User: The target is an ATP-binding cassette domain-containing protein from Coriobacteriia: MENPAFLPSRSGKENLELLASINNRIGSEQIEQVIAMVGLDPHDRRPFKKYSLGMKQRLGIAAAIMESPDIVLLDEPTNALDSSGVTMVKRVVAAQRARGATVVLTCHDREILYELADEVYAMAEGRIQSHMILKGAIKDANHA

The starting antibody Fv, numbered sequentially along each chain, is: VH: QVQLVESGPGRVKPSQTLSLTCTVSGDSVISRNYLWNWIRQPAGKELEWIGRINYRGSTDYNPSLKSRVTISVDRSKNEFSLTLNSVTAADTAVYFCGRFWLISGNYYWGQGTLVTVSS VL: AIQMTQSPSTLSASVGDRVTITCRASQDIGGFLAWYQQKPGKAPKLLIYDAYRLKSGVPTRFSGSGSGTEFTLTISSLQPDDFASYYCQQLLEGGTFGRGTKVEIK

The predicted pose of the binder on its target:
């Protein structure tokens, strides 16, 4: 899923409310709870342009999960995050799997990847180079 | 307003199967957000999580009970159910159903129903 | 399975006292912890989620802290309505509860 462009002059909550208005499936309370879940203050009025890189990443994760999609796409979700942010990503992934969503993510940190994933695909030149199931079988991954 | 009501027999004989139903109103049992839980509490003892089921019917059970437990959903009645096989007196407890939204940690609990396992 | 060790099991206190209850997880659970209040014959009532977030409508004298493996629930000034049992629950894998703390009048 492509991460939507956030409006630099709007707060995190205002940005998510604008995105949610497209489908009109969720309200302000659910948006606040998702913002809090990713470790942001749902009442923070600062504009997005003043967010740190880590805060921008957290808001992107909130946007990806707030409408409970069947498929959740996370592009390097641990980038720009400290250890508490990595723990939050693990919690987000666990919550999405528990409700029955499929989570597809990229992660260049091998330890984190193996902790999060049930299956790992190594890709090079637009092709699958190897496929590893983390239960019962381990295959060599090709590095590009 | 969401409302959860547990129903089933108040007494079950040892070695038989305990069956409980949670009737959900004010919300859909197939909502994508929620996990539908069963929890129990013997008199004077701690809360014990039994298991949960998601909107796709996938279940997650307490390992100590997993061999005896089944949780299922009835979409047409907007209910979810607990089946516990081969009960003993140790299974005597108040049984609660619950709606859990994992990302917020919120539980909404039913009132509970007492199940006594006795001859 | 993740075990939750809750202490003390019973606590005697007077109105106005500061009360602290602790839970320790057998492994790092991050902030995946909830605190409940339970009165006899009633379902548990959520007080704190995500280790420190106060549920709407819960008095501000309740607070939670901690991460990783050690967590505390604090009641800053005990009120008559606070005599009850308190439970922690980890939410990382399944939903294991602590054994509870009964807060009794001294």

All structures and binding changes here are computed, not measured.

Heavy Arg56 in CDR-H2 lies against target Gly100 and hydrogen-bonds to its backbone. Is my colleague right that Arg56→Ala weakens binding?

Expert: Yes, predicted binding is much weaker, and no reliable pose emerges. Alanine probably lacks the reach and the hydrogen-bond donor to hold this target loop.

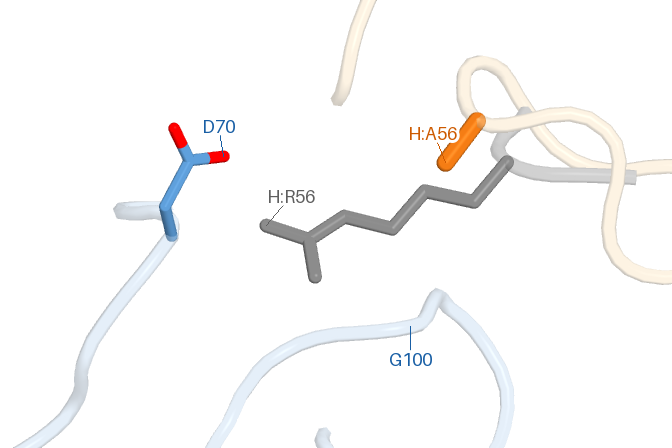
Heavy Arg56→Ala near target Asp70 and Gly100, with the old side chain gray, the new one orange and target residues blue. Here and below, any dashes link polar atoms that lie close in one sampled model; the discussion ignores those that don't recur across predictions.

User: Heavy Ile103 in CDR-H3 packs against target Val34 and Met37. Is Ile103→Val an improvement?

Expert: No, it is a large predicted step backward, with no dependable pose. Valine is one carbon shorter and may underfill this hydrophobic patch.

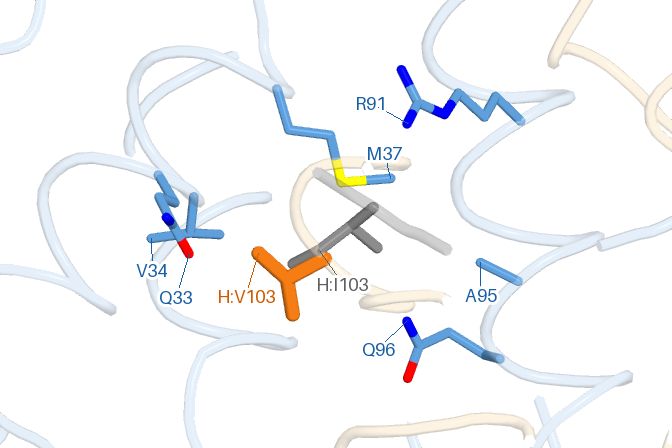
Heavy Ile103→Val near target Val34, Met37 and Ala95.

User: Heavy Leu35 touches target Ala98, heavy Leu102 touches target Ala95, and heavy Ile103 meets target Val34 and Met37. Verdict on Leu35→Gly, Leu102→Val and Ile103→Leu together?

Expert: Neutral in the prediction, so the starting design remains the current lead. The pose shifts: Gly35 only grazes target Ala98, Val102 contacts target Ala95 and Arg99, and Leu103 contacts target Gln30 and Val34. Heavy Arg52 and Phe100 now reach Ala98. Gains may offset losses, but the swaps cannot be judged separately.

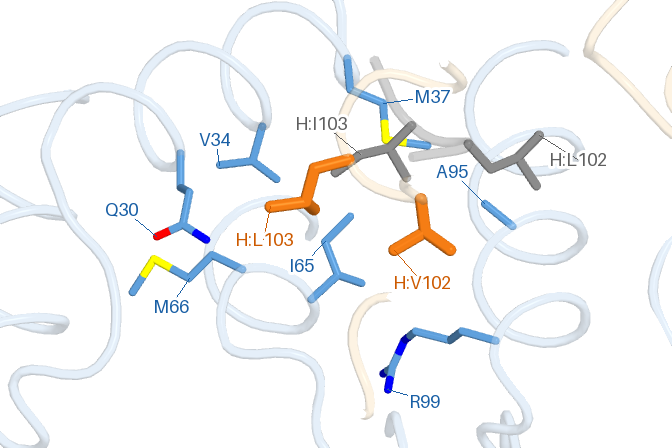
Heavy Ile103→Leu and Leu102→Val near target Gln30, Val34, Ala95 and Arg99.

User: Heavy Ser104 in CDR-H3 rests on target Gln33. Does Ser104→Val raise, lower or preserve binding?

Expert: It lowers predicted binding sharply and leaves the pose uncertain. A branched, nonpolar group may suit this polar neighbor poorly, or may disturb the CDR.

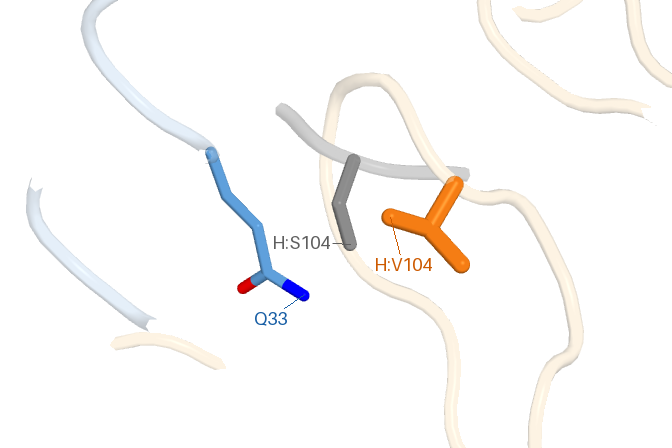
Heavy Ser104→Val beside target Gln33.

User: Light Phe32 in CDR-L1 packs against target Arg91. My colleague expects Phe32→Asp to bind more poorly. Does it?

Expert: Yes, far more poorly in the prediction, with no trustworthy pose. Aspartate could in principle pair with arginine, but the ring's broad packing surface seems to matter more.

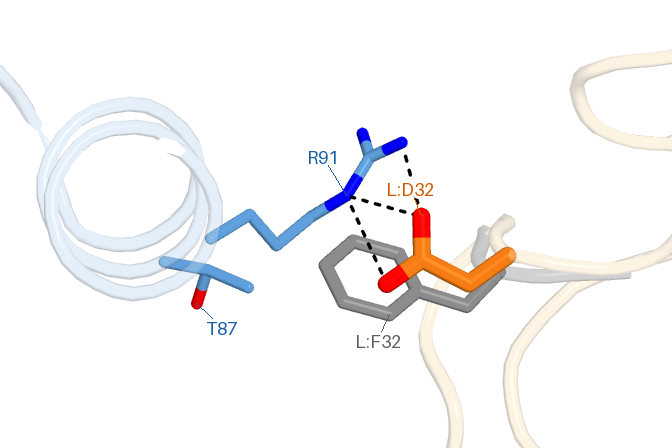
Light Phe32→Asp near target Thr87 and Arg91.

User: Heavy Ser58 in CDR-H2 has no steady target contact. Does Ser58→Glu improve on the current lead?

Expert: Yes, it is a predicted improvement and becomes the current lead. Glu58 merely brushes target Gly100, so the contacts do not explain the gain.

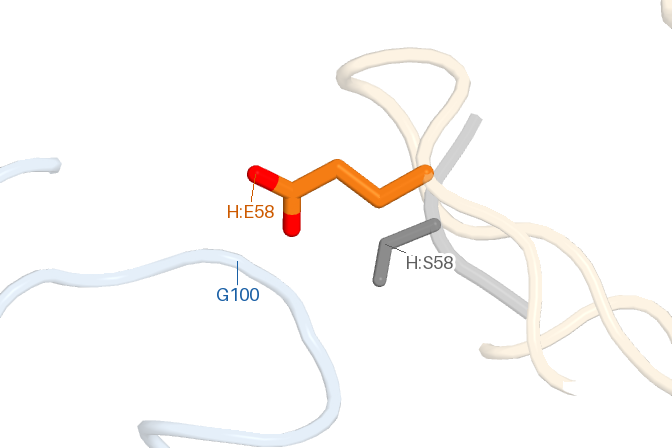
Heavy Ser58→Glu near target Gly100.

User: In the current lead, heavy Ile103 packs against target Met37. Verdict on Ile103→Lys?

Expert: Strongly detrimental, as modelled. Lysine touches target Val34 and hydrogen-bonds to target Gln30 and the Met66 backbone. However, the pose moves, separating heavy Tyr55 from target Gly100 and breaking light Arg53's hydrogen bond to target Ala36. The new bonds probably cannot repay the cost of putting a charge in a hydrophobic site.

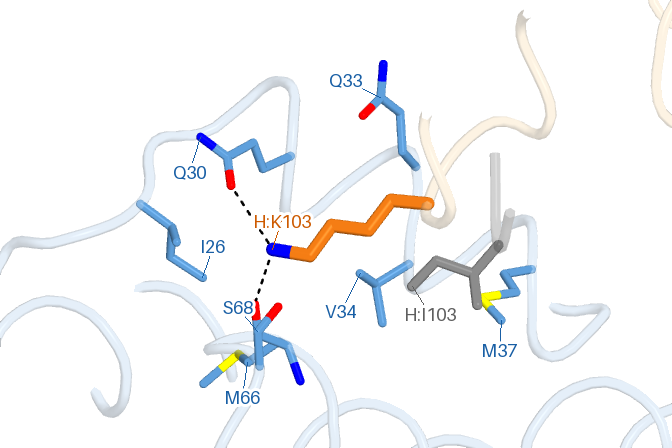
Heavy Ile103→Lys near target Gln30, Val34, Met37 and Met66.

User: Light Gly31 in CDR-L1 grazes target Arg91. Does Gly31→Tyr raise, lower or preserve binding?

Expert: It greatly lowers predicted binding. Tyrosine only skims target Ala36, and the antibody repositions, losing light Arg53's hydrogen bond to that residue's backbone. The ring is probably too bulky for the original arrangement.

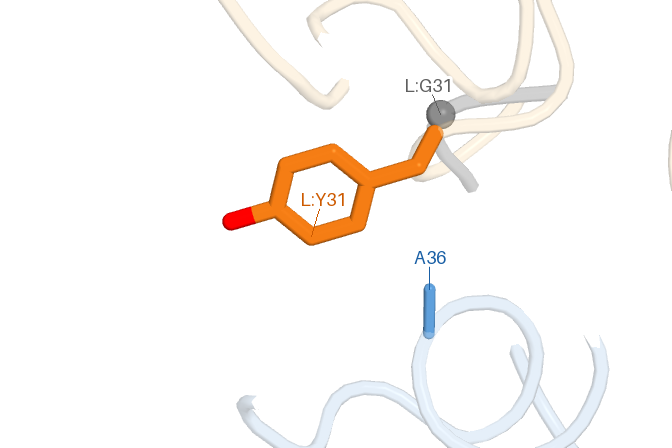
Light Gly31→Tyr near target Ala36, with the old binder laid onto the new pose.

User: Back at heavy Ile103, against target Met37, my colleague thinks Ile103→Leu alone binds more poorly than the current lead. Is that true?

Expert: No, it is predicted to bind more strongly and is carried forward with Glu58. Leucine keeps target Met37 and adds Arg91, Val92 and Ala95. Heavy Trp101 also reaches Met37, though heavy Ser104 leaves target Gln33. Branching farther from the backbone than isoleucine or valine, leucine seems to fit better between the target's helices.

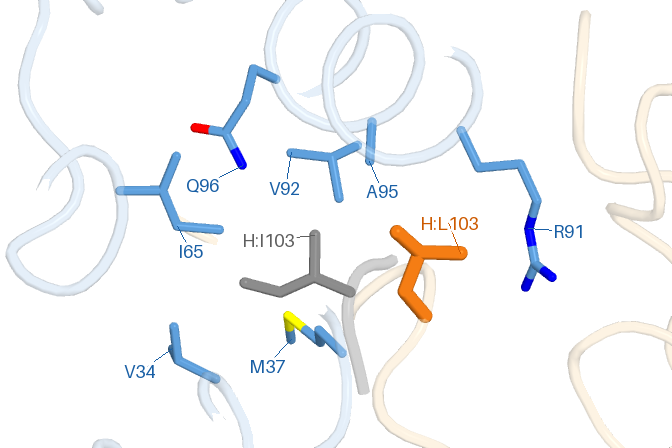
Heavy Ile103→Leu among target Met37, Arg91, Val92 and Ala95.

User: Heavy Tyr55 in CDR-H2 hydrogen-bonds to target Asp70 and packs against target Arg99 and Gly100. Is Tyr55→Asn an improvement?

Expert: No, the prediction shows a large setback. Asparagine hardly reaches Arg99, while heavy Trp101 loses target Met37 and heavy Leu103 loses target Arg91 and Val92. The ring likely provides both packing and the length needed to reach Asp70.

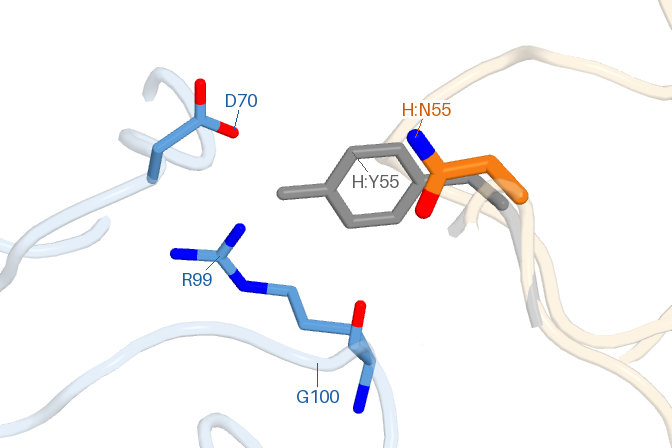
Heavy Tyr55→Asn near target Asp70, Arg99 and Gly100.

User: And the verdict on heavy Tyr55→Ser, replacing that same tyrosine?

Expert: Detrimental in the prediction, though less severely. Serine just brushes target Arg99, and heavy Arg32 loses target Ser68. A hydroxyl on so short a side chain apparently cannot stand in for tyrosine's. The contacts do not clearly show why asparagine fares worse.

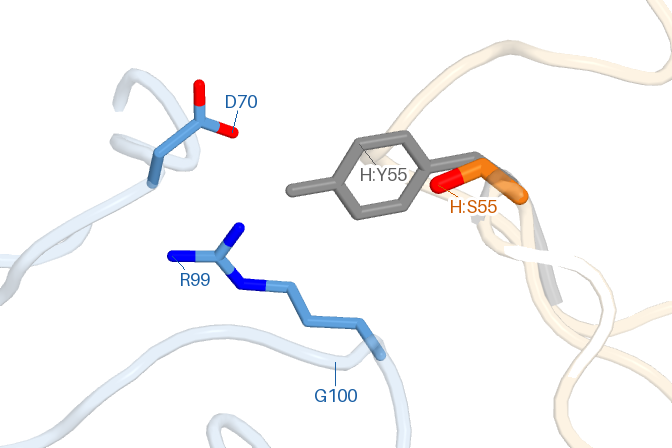
Heavy Tyr55→Ser near target Asp70, Arg99 and Gly100.

User: Light Phe32 now packs against target Arg91 and Ala94. Does Phe32→Met raise, lower or preserve binding?

Expert: Predicted binding falls steeply. Methionine keeps only Arg91, the pose shifts, and heavy Trp101 and Leu103 lose part of their packing. With aspartate also faring badly, this suggests the site wants a flat aromatic ring, beyond simple hydrophobicity.

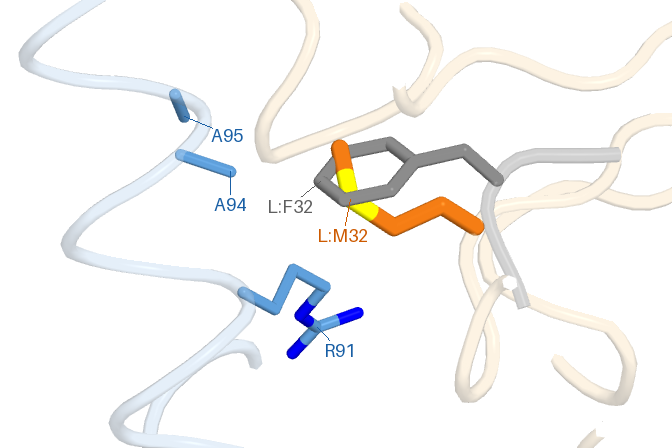
Light Phe32→Met near target Arg91, Ala94 and Ala95.

User: Light Tyr52 in CDR-L2 makes only glancing contact with target Arg91. Does Tyr52→Ser weaken binding, as my colleague suspects?

Expert: No, predicted binding is comparable, and the current lead stays. Serine has no steady contact, and light Asp50 loses its packing against Arg91. This tyrosine seems peripheral.

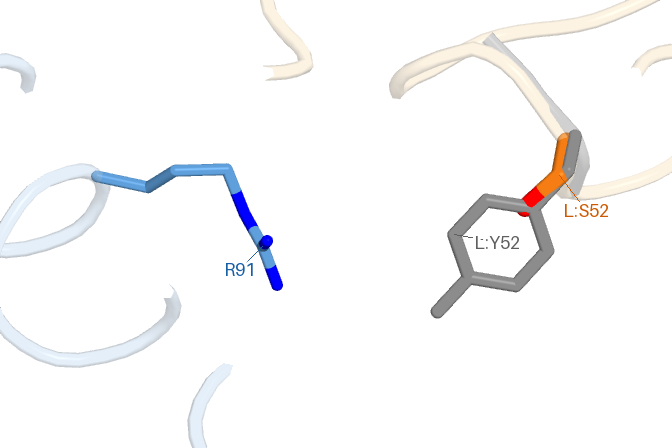
Light Tyr52→Ser near target Arg91.

User: Heavy Tyr55 engages target Asp70, Arg99 and Gly100, heavy Arg56 holds target Gly100, and light Glu93 has no steady contact. Do Tyr55→Gly, Arg56→Leu and Glu93→Leu together improve things?

Expert: No, they are a predicted step backward. Gly55 has no stable partner, and Leu56 touches Gly100 without the hydrogen bond. In a shifted pose, light Leu93 meets target Ile138, Ala141 and Asn142 near the C-terminus. That packing may not offset the CDR-H2 losses, although no single swap can be blamed.

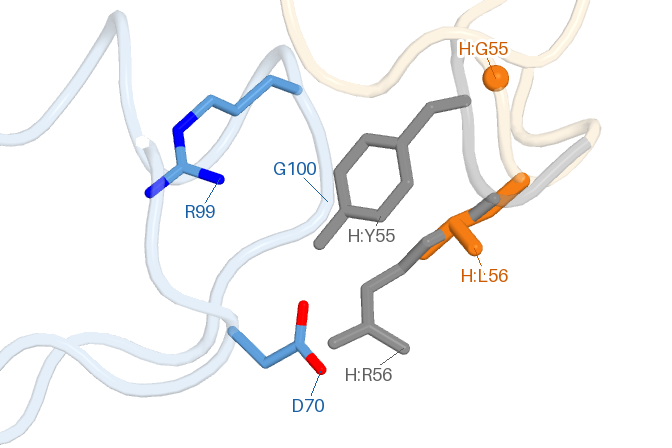
Heavy Arg56→Leu and Tyr55→Gly near target Asp70, Arg99 and Gly100.

User: Light Gly94 in CDR-L3 makes no lasting target contact. Verdict on Gly94→Ser?

Expert: Very detrimental, according to the prediction. Serine makes no steady contact either, yet the pose changes, with heavy Trp101 leaving target Met37 and heavy Leu103 leaving target Arg91 and Val92. The effect looks indirect, perhaps because the loop needs glycine's small size or backbone freedom.

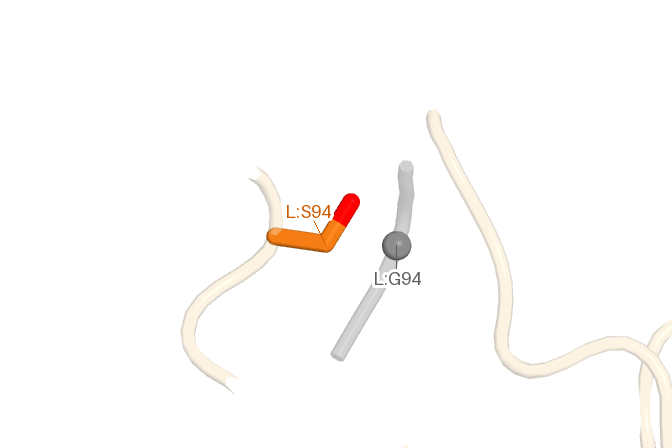
Light Gly94→Ser, with no target residue close enough to be drawn.

User: Heavy Arg32 in CDR-H1 forms a salt bridge with target Asp70, touches target Ser68 and sits near the like-charged target Arg25. Does Arg32→Lys raise, lower or preserve binding?

Expert: It lowers computed binding substantially. Lysine keeps the salt bridge and the Ser68 contact and is no longer close to Arg25, so the contacts do not explain the drop. The pose does shift, hinting that arginine's shape helps position the antibody.

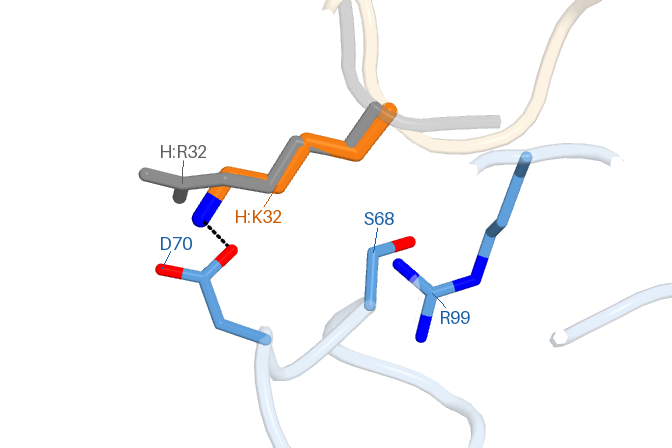
Heavy Arg32→Lys near target Ser68, Asp70 and Arg99.

User: Heavy Arg56 hydrogen-bonds to the target's Gly100 backbone, light Gly30 grazes target Arg91, and light Gly31 now has no steady contact. My colleague thinks Arg56→Lys, Gly30→Ile and Gly31→Thr together bind more poorly. Do they?

Expert: No, this variant is predicted to bind more strongly and becomes the current lead. Heavy Lys56 retains the hydrogen bond and packing at Gly100. Light Ile30 packs against target Lys90 and Arg91, and light Thr31 hydrogen-bonds to Arg91. Moderately sized side chains plausibly fill space the glycines leave empty, but no swap can be credited alone.

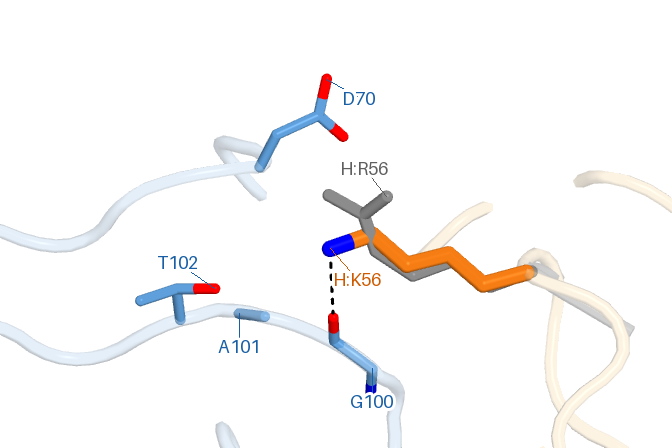
Heavy Arg56→Lys near target Asp70, Gly100, Ala101 and Thr102.

User: Which design is best overall?

Expert: That last variant, predicted to bind far better than the start, with a confidently modelled interface. It carries heavy Arg56→Lys, Ser58→Glu and Ile103→Leu, plus light Gly30→Ile and Gly31→Thr.

Its sequence is: VH: QVQLVESGPGRVKPSQTLSLTCTVSGDSVISRNYLWNWIRQPAGKELEWIGRINYKGETDYNPSLKSRVTISVDRSKNEFSLTLNSVTAADTAVYFCGRFWLLSGNYYWGQGTLVTVSS VL: AIQMTQSPSTLSASVGDRVTITCRASQDIITFLAWYQQKPGKAPKLLIYDAYRLKSGVPTRFSGSGSGTEFTLTISSLQPDDFASYYCQQLLEGGTFGRGTKVEIK

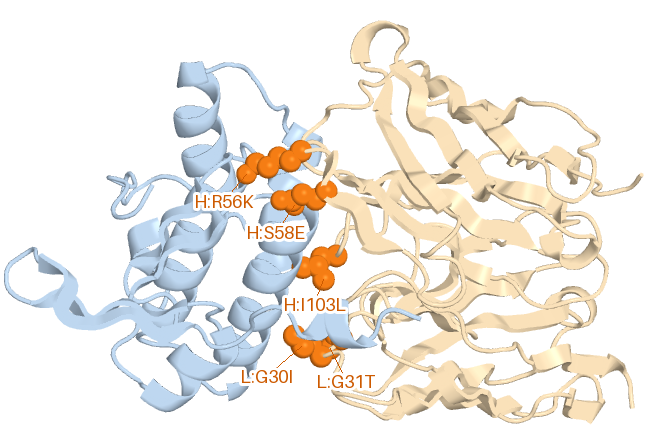
The whole final complex, with the target pale blue, the binder pale orange and side chains that differ from the start as orange spheres.

User: What does this target want from a binder?

Expert: The predictions favor holding three areas. The helical patch around target Met37 and Ala95 suits leucine at heavy 103, flanked by heavy Trp101 and Leu102. The loops around target Asp70 and Gly100 favor arginine at heavy 32, tyrosine at heavy 55 and a long hydrogen-bond donor, arginine or lysine, at heavy 56. Target Arg91 suits the ring of light Phe32 and a salt bridge from light Asp50, with light Ile30 and Thr31 supported only as part of a combination. Glutamate at heavy 58 is also favored, for unclear reasons.

The predictions argue against valine or lysine at heavy 103, valine at heavy 104, short side chains at heavy 55 or 56, a bulky ring at light 31 and losing the ring at light 32. They also favor keeping light Gly94, even though it has no steady contact with the target.